Scientist: The binder covers a patch of strands and loops on single-stranded DNA-binding protein from Streptomyces.

The target is: MNETLVTLVGNAATAVDFRETATGGMARFRFAVTPRRWDREKQLWADGRTSFYTVWSWRTLAANLAGSVSVGEPLVVHGRLKVREEEQAGQRRAFVDVEAVAVGHDLSRGTAAFRRAVRTEPVLTERPERNTDGDADLSRRDREGAAEMAAVS

The starting binder, a helical miniprotein, is: NNEREEVKKELEKLVKELKKVSDDEEKMKKAMKKFFKKMKKNADPEEMREYFELLSKKVKDLSEESQEIVEAFILAVMKYVRRKRRQ

Predicted starting complex, target first:
């Protein structure tokens, strides 16, 4: 109902970390958005401060991302924005997550080849999300983010 | 062969240094710039992507702030490589 939808334009800052979980594929990558601003003194466009997002995706989108995106590639990410806070060394820090709905290459900055995904047969049975299971290789921050995202689906 | 092993050794040295100076952004930037200068002589753009992926993986135990410093550096280098190829 009161979800925040965002559309972000930027670059993949890491490779896509893809895992199979009990409920399907899960993918995670860091995404950097750097505003362009006019530098009056130099009379040119310059980069502003970069904002970083952690992009999460599930099931078919996760697999397609893992097969399609490499570090540095320019992307448009559309999804649900979530802000969470954690305490590190006595300081509160905000982390910004995006649950991706759609991701595409930014064709204003390059070309891309499209391939149609192969249709996957439905699983015979399906259970509610249990994303905290099977993510032992994730960092604590990643596990907490994955569990939070799974709770809202 | 020997070039790949040399870059991997330099990457391990970089990771050690980043963990040592992880709370000092300027020292982290200096260390990464030094590594890039060596890598530029010995690696093509596709090899650079491979080494950056490995770097990101090896620093996942650092704070998020420190990881963002590394991620920003990687993007700056990739931007530089793209600009150089256009010329």
């Amino acid at each position: 109902m009161n979800e925040t939808l965002v559309t972000l334009v930027g670059n993949a800052a890491t490779a896509v970390d893809f895992r199979e979980t009990a409920t399907g594929g899960m993918a995670r990558f860091r995404f950097a958005v750097t505003p362009r601003r006019w530098d009056r003194e130099k009379q040119l466009w310059a980069d502003g401060r970069t904002s970083f997002y952690t992009v999460w995706s599930w099931r078919t989108l996760a697999a397609n991302l893992a097969g399609s995106v490499s570090v540095g590639e320019p992307l448009v990410v559309h999804g649900r924005l979530k802000v969470r806070e954690e305490e590190q060394a006595g300081q509160r820090r905000a982390f910004v997550d995006v649950e991706a709905v759609a991701v595409g290459h930014d064709l204003s900055r390059g070309t891309a080849a499209f391939r149609r995904a192969v249709r996957t047969e439905p699983v015979l049975t399906e259970r509610p999300e249990r994303n905290t299971d099977g993510d032992a290789d994730l960092s604590r921050r990643d596990r907490e983010g994955a569990a939070e995202m799974a709770a809202v689906s | 062969n020997n070039e790949r092993e040399e870059v991997k050794k330099e990457l391990e040295k970089l990771v050690k240094e980043l963990k040592k100076v992880s709370d000092d952004e300027e020292k982290m930037k200096k260390a990464m710039k030094k590594f890039f200068k060596k890598m530029k002589k010995n690696a093509d753009p596709e090899e650079m992507r491979e080494y950056f992926e490995l770097l990101s993986k090896k620093v996942k135990d650092l704070s998020e702030e420190s990881q963002e410093i590394v991620e920003a550096f990687i993007l700056a280098v990739m931007k530089y490589v793209r600009r150089k190829r256009r010329q």

Colleague: Its third and fourth helices face that patch. All structures and outcomes here are computed, and real binding may differ.

Scientist: Binder Glu64 and Glu68 form salt bridges with target Arg30, and binder Met78 grazes target Val71. Is E64K+E68L+M78A predicted to bind less or more avidly?

Colleague: Far less avidly, with no reliable placement. Removing both acids and adding a lysine near that arginine may be responsible.

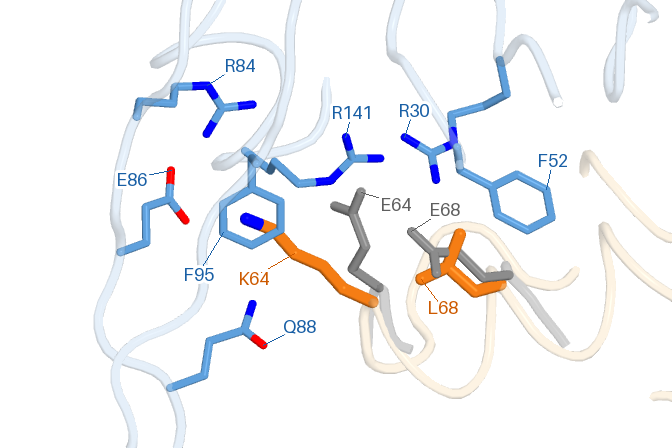
E64K+E68L overlaid on the parent near target Arg30, Phe52 and Phe95, with old side chains gray, new ones orange and target residues blue. The close-ups each come from a single predicted structure, whose polar contacts are dashed; the text goes by what most predictions agree on, which may be fewer bonds.

Scientist: Binder Glu68 also rests against target Phe52. Does E68L alone strengthen predicted binding?

Colleague: No, it weakens greatly, again without a credible arrangement. Leucine could suit the ring but cannot pair with target Arg30, so the acid probably matters.

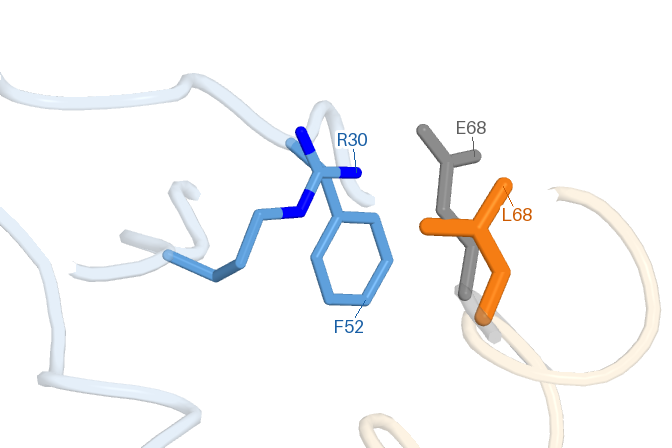
E68L beside target Arg30 and Phe52.

Scientist: Binder Lys57 has no lasting contact, binder Lys60 pairs with target Asp17 near Arg28, and binder Glu64 meets target Arg30 and Phe95. Is K57L+K60E+E64T worth ordering?

Colleague: Yes, predicted binding improves, making this the parent sequence. Binder Leu57 covers target Ala15 and Asp17, and binder Glu60 pairs with target Arg28, though near Asp17. Binder Ser56 gains a hydrogen bond to target Ala15's backbone. These gains may outweigh the salt bridge lost at 64.

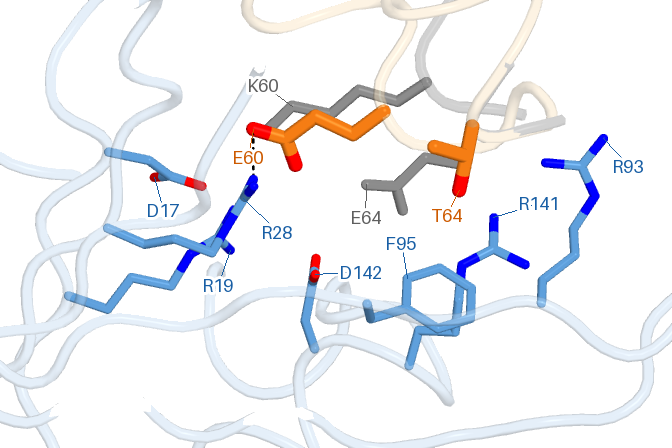
K60E+E64T near target Asp17, Arg28 and Phe95.

Scientist: Binder Glu53 touches target Ala15 and Val71, binder Glu71 spans target Ala13, Thr14, Arg30 and Phe52, and binder Ala72 brushes that phenylalanine. How does E53Q+E71Y+A72L look?

Colleague: Promising: modelled binding improves, and all three stay. Binder Gln53 hydrogen-bonds to target Ser70, binder Tyr71 covers the same patch without glutamate's salt bridge, and binder Leu72 reaches target Thr50 and Phe52. Burying more nonpolar surface plausibly helps.

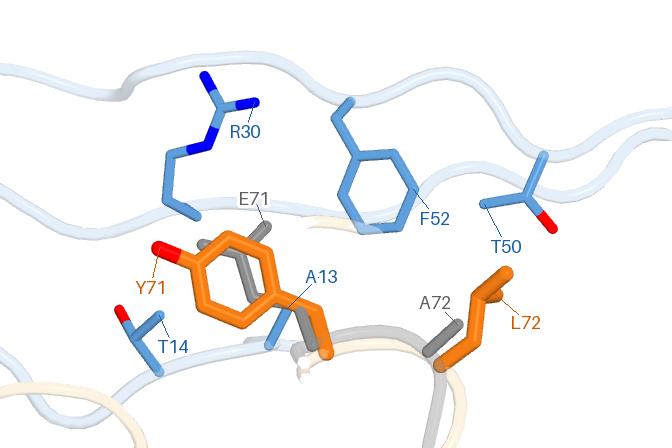
E71Y+A72L by target Ala13, Thr14, Arg30, Thr50 and Phe52.

Scientist: Binder Ser56 bonds to target Ala15, binder Thr64 skims target Arg30, and binder Arg82 sits near target Arg109. Does S56Y+T64E+R82D improve predicted binding?

Colleague: No, it declines sharply. Binder Glu64 regains its salt bridge, but the binder moves and loses hydrogen bonds to target Ala15, Ser70 and Val71. Tyrosine may be too bulky at 56.

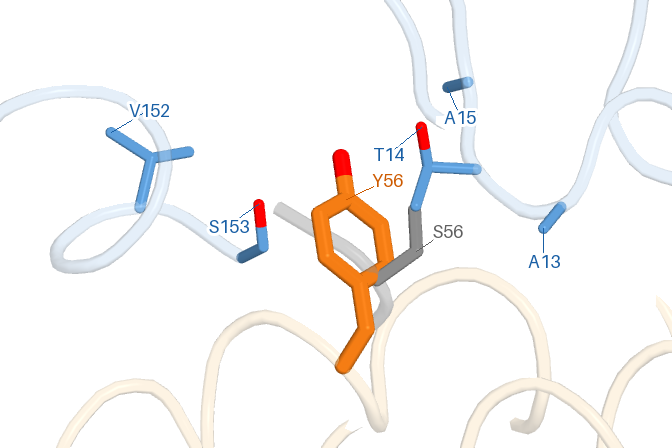
S56Y beside target Ala13, Thr14 and Ala15.

Scientist: Binder Glu68 pairs with target Arg30, binder Leu75 meets target Ala13, and binder Met78 lies against target Val71 and Gly72. Is E68Q+L75F+M78E expected to bind more avidly?

Colleague: Much less avidly, with no dependable placement. Losing the acid at 68 could suffice, though extra bulk at 75 or charge at 78 may contribute.

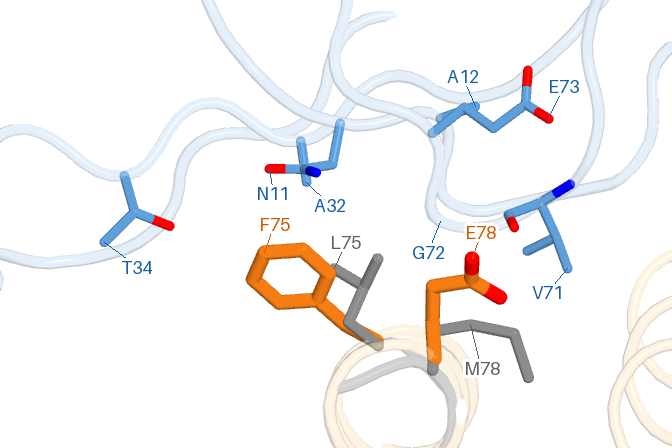
L75F+M78E overlaid on the parent near target Asn11, Val71 and Gly72.

Scientist: Binder Glu46 and Glu50 make no persistent target contact. Does E46R+E50Y strengthen computed binding?

Colleague: No, it roughly matches the parent sequence, which stands. Neither replacement engages the target, which probably explains it.

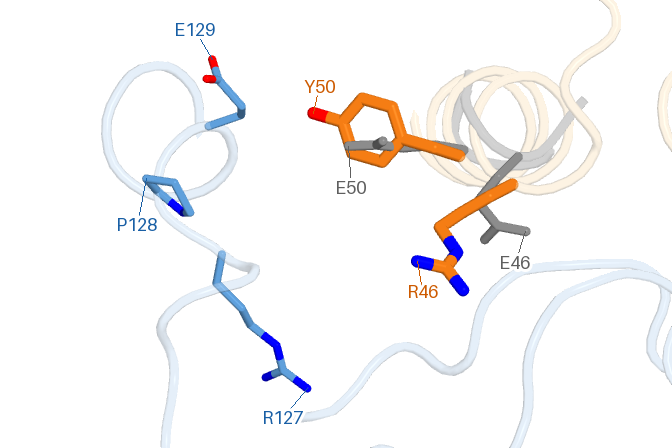
E46R+E50Y with target Arg127, Pro128 and Glu129.

Scientist: Binder Ser56 meets target Thr14 and Ala15, binder Glu68 target Arg30, and binder Leu72 target Thr50 and Phe52. Should I order S56G+E68Q+L72M?

Colleague: Predicted binding drops steeply, leaving no trustworthy complex. The acid at 68 is missing again, and glycine may also loosen the third helix.

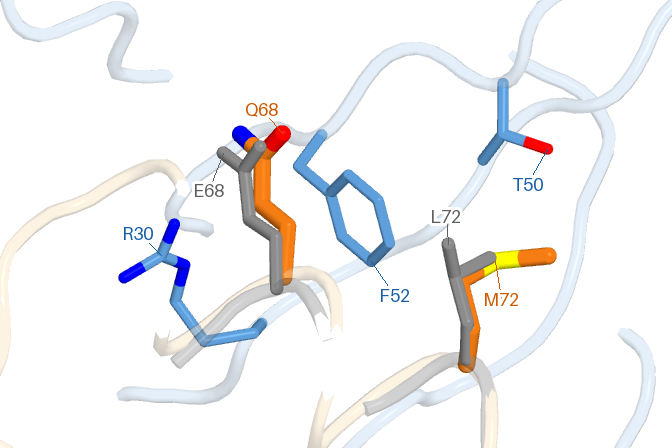
E68Q+L72M near target Arg30, Thr50 and Phe52.

Scientist: Binder Lys8, Glu46 and Leu54 have no regular partners on the target. How does K8M+E46K+L54K look?

Colleague: Unremarkable, with predicted binding about unchanged, so none stays. The new side chains also miss the target, although binder Glu68 picks up a salt bridge with target Arg93.

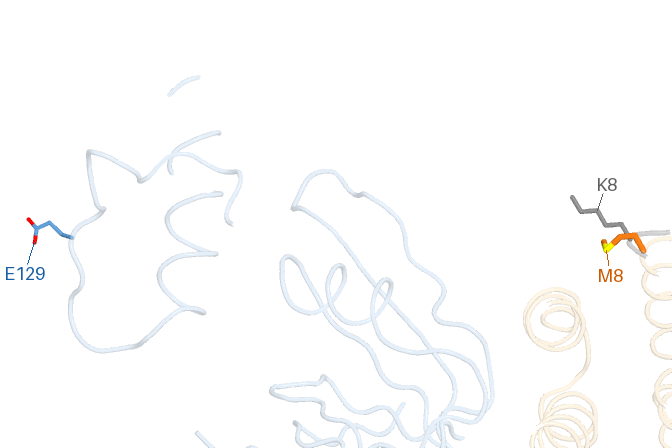
K8M with target Glu129.

Scientist: Binder Gln53 touches target Ala15 and hydrogen-bonds to target Ser70 and Val71's backbone. Does Q53S improve modelled binding?

Colleague: Yes, it improves, and the edit joins the parent sequence. Serine gives up those bonds and only brushes target Ala15 and Val71, so the contacts don't explain the gain.

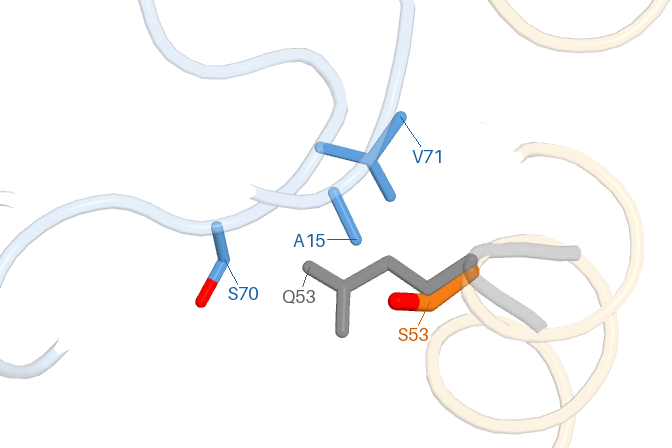
Q53S beside target Ala15, Ser70 and Val71.

Scientist: Binder Phe52 has no stable contact, and binder Thr64 grazes target Arg30, Gln88 and Phe95. Is F52M+T64E predicted to bind less or more avidly?

Colleague: More avidly, so both carry forward. Binder Met52 skims target Val71. Binder Glu64 lies against target Arg93 and Phe95 and takes over the Arg30 salt bridge from binder Glu68. That fit may help, but neither edit is isolated.

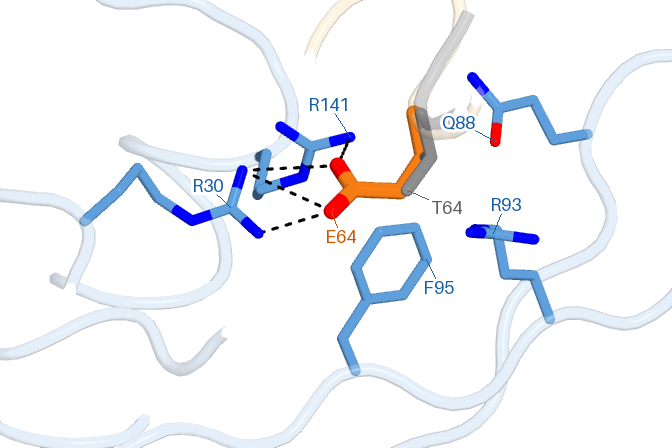
T64E among target Arg30, Arg93 and Phe95.

Scientist: Binder Glu64 and Gln67 both bond to target Arg30, and binder Tyr71 rests against it. Does E64L+Q67F+Y71F bring stronger predicted binding?

Colleague: No, it weakens. The binder slides, and all three replacements touch target Phe52 while leaving Arg30. Nonpolar contact apparently cannot replace that arginine's polar partners.

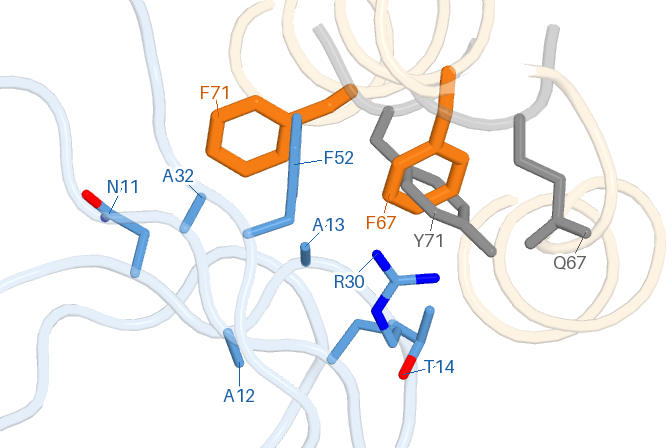
Q67F+Y71F near target Ala13, Arg30 and Phe52.

Scientist: Binder Ser53 skims target Ala15, binder Glu68 touches target Phe52, and binder Met78 meets target Val71 and Gly72. Is S53Q+E68Y+M78A one to order?

Colleague: Expected binding is far worse. The binder sits differently, its Tyr68 hydrogen-bonding to target Arg141 and Asp142 and its Ala78 losing target Gly72. The large ring may not fit the earlier arrangement.

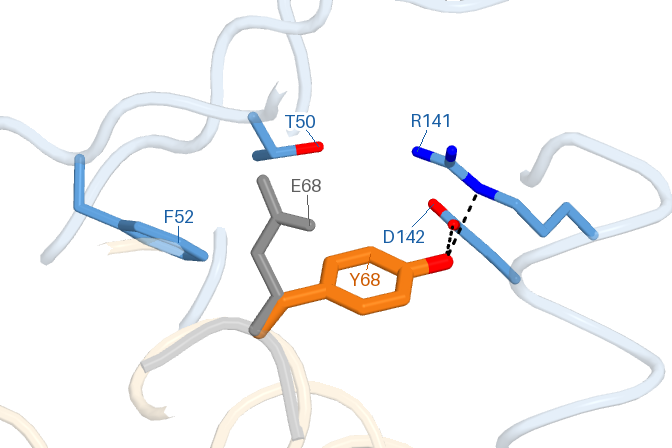
E68Y near target Phe52, Arg141 and Asp142, with the parent overlaid on the candidate.

Scientist: Binder Arg49 hydrogen-bonds to target Ser70. How does R49K look?

Colleague: Predicted binding stays about level, and arginine remains. Lysine only grazes target Ser70 and Val71, suggesting that bond contributes little.

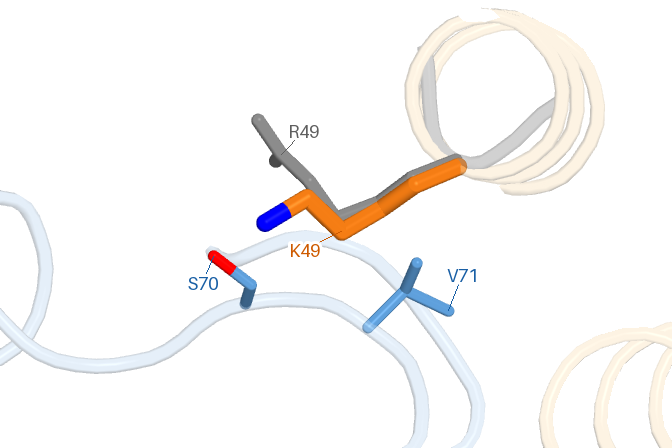
R49K beside target Ser70 and Val71.

Scientist: Binder Met52 brushes target Val71, while binder Glu60 and Glu64 pair with target Arg28 and Arg30, respectively. Does M52A+E60Q+E64S improve computed binding?

Colleague: No, it declines. Both salt bridges go, as does binder Glu65's with target Arg93. Binder Ser64 hydrogen-bonds to target Arg93 and binder Glu68 regains target Arg30, but these seem insufficient compensation.

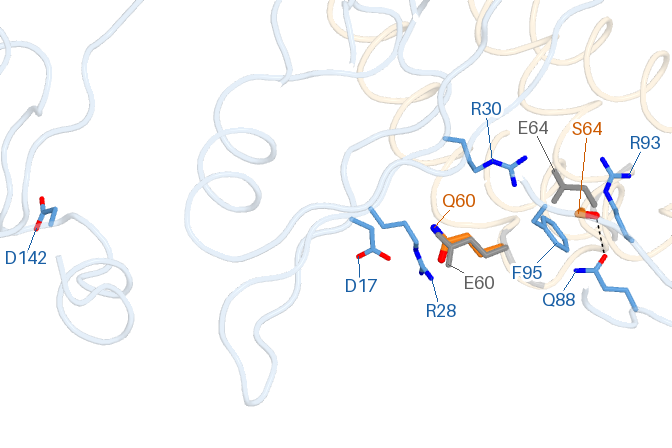
E60Q+E64S near target Arg28, Arg30 and Arg93.

Scientist: Binder Ser53 grazes target Ala15, binder Glu68 meets target Phe52, and binder Val70 has no consistent contact. Is S53Q+E68Y+V70T predicted to bind more avidly?

Colleague: Far less avidly. The binder again changes position, its Tyr68 bonding to target Asp142 and its Thr70 finding no partner. Binder Met78 is intact here, which casts suspicion on the two repeated edits.

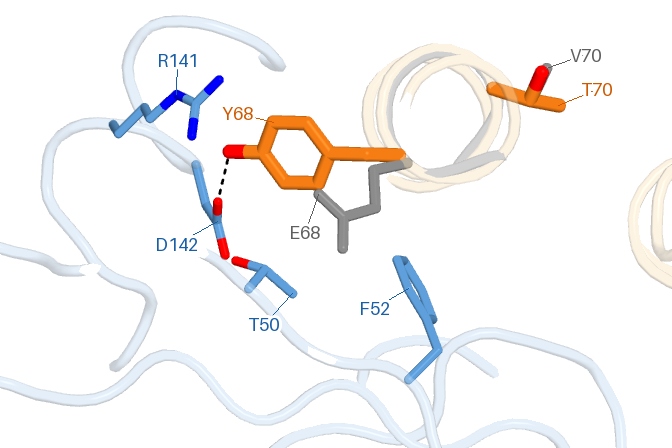
E68Y+V70T near target Thr50, Phe52 and Asp142, with the parent overlaid on the candidate.

Scientist: Binder Met52 and Leu62 lightly touch target Val71 and Gln88, respectively, and binder Met78 covers target Val71 and Gly72. Does M52Q+L62S+M78Q strengthen modelled binding?

Colleague: No, it weakens greatly, with no convincing placement. Each edit makes a nonpolar side chain polar, which could disturb the interface or the binder's own fold.

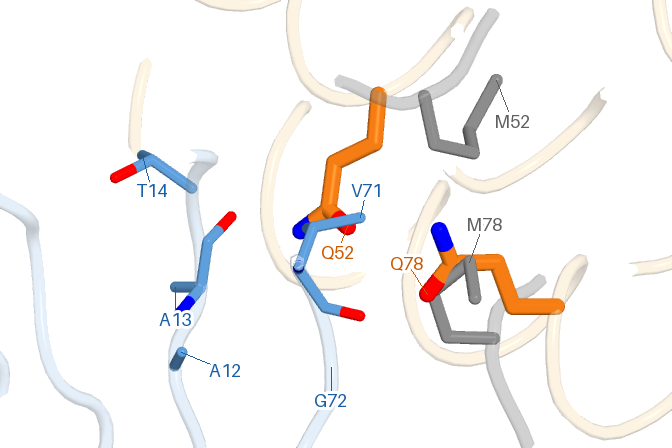
M52Q+M78Q overlaid on the parent near target Ala13, Val71 and Gly72.

Scientist: Which design comes out best?

Colleague: The one carrying F52M+E53S+K57L+K60E+E71Y+A72L, with Glu64 restored. It is predicted to bind far better than the start, with a confidently modelled interface.

Its sequence is: NNEREEVKKELEKLVKELKKVSDDEEKMKKAMKKFFKKMKKNADPEEMREYMSLLSLKVEDLSEESQEIVYLFILAVMKYVRRKRRQ

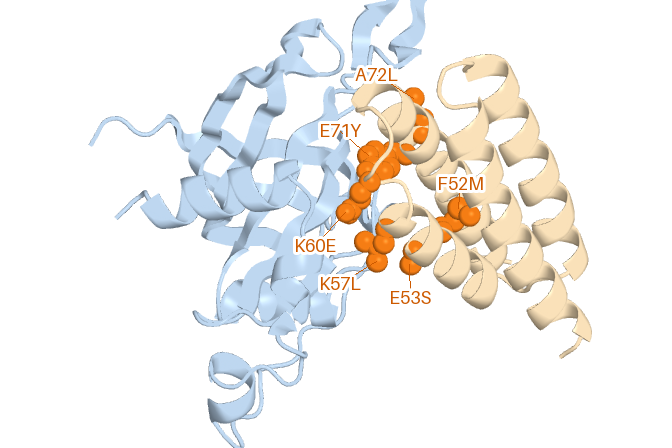
The final complex, with the target pale blue, the binder pale orange and changed side chains as orange spheres.

Scientist: What does this target want from a binder?

Colleague: The predictions favor acids at binder positions 60, 64 and 65, facing target Arg28, Arg30 and Arg93, with binder Gln67 also bonding to Arg30. They favor keeping binder Glu68: every candidate replacing it fares far worse, even once its salt bridge is gone.

Alongside those charges, they favor nonpolar or aromatic cover from binder Leu57, Tyr71, Leu72, Leu75 and Met78, spanning target Ala13 to Ala15, Phe52 and Val71. Small serines suit binder positions 53 and 56. They argue against stripping target Arg30 of polar partners, adding bulk at binder 56 or 68, or making binder 78 polar, though most of that evidence comes from combined edits.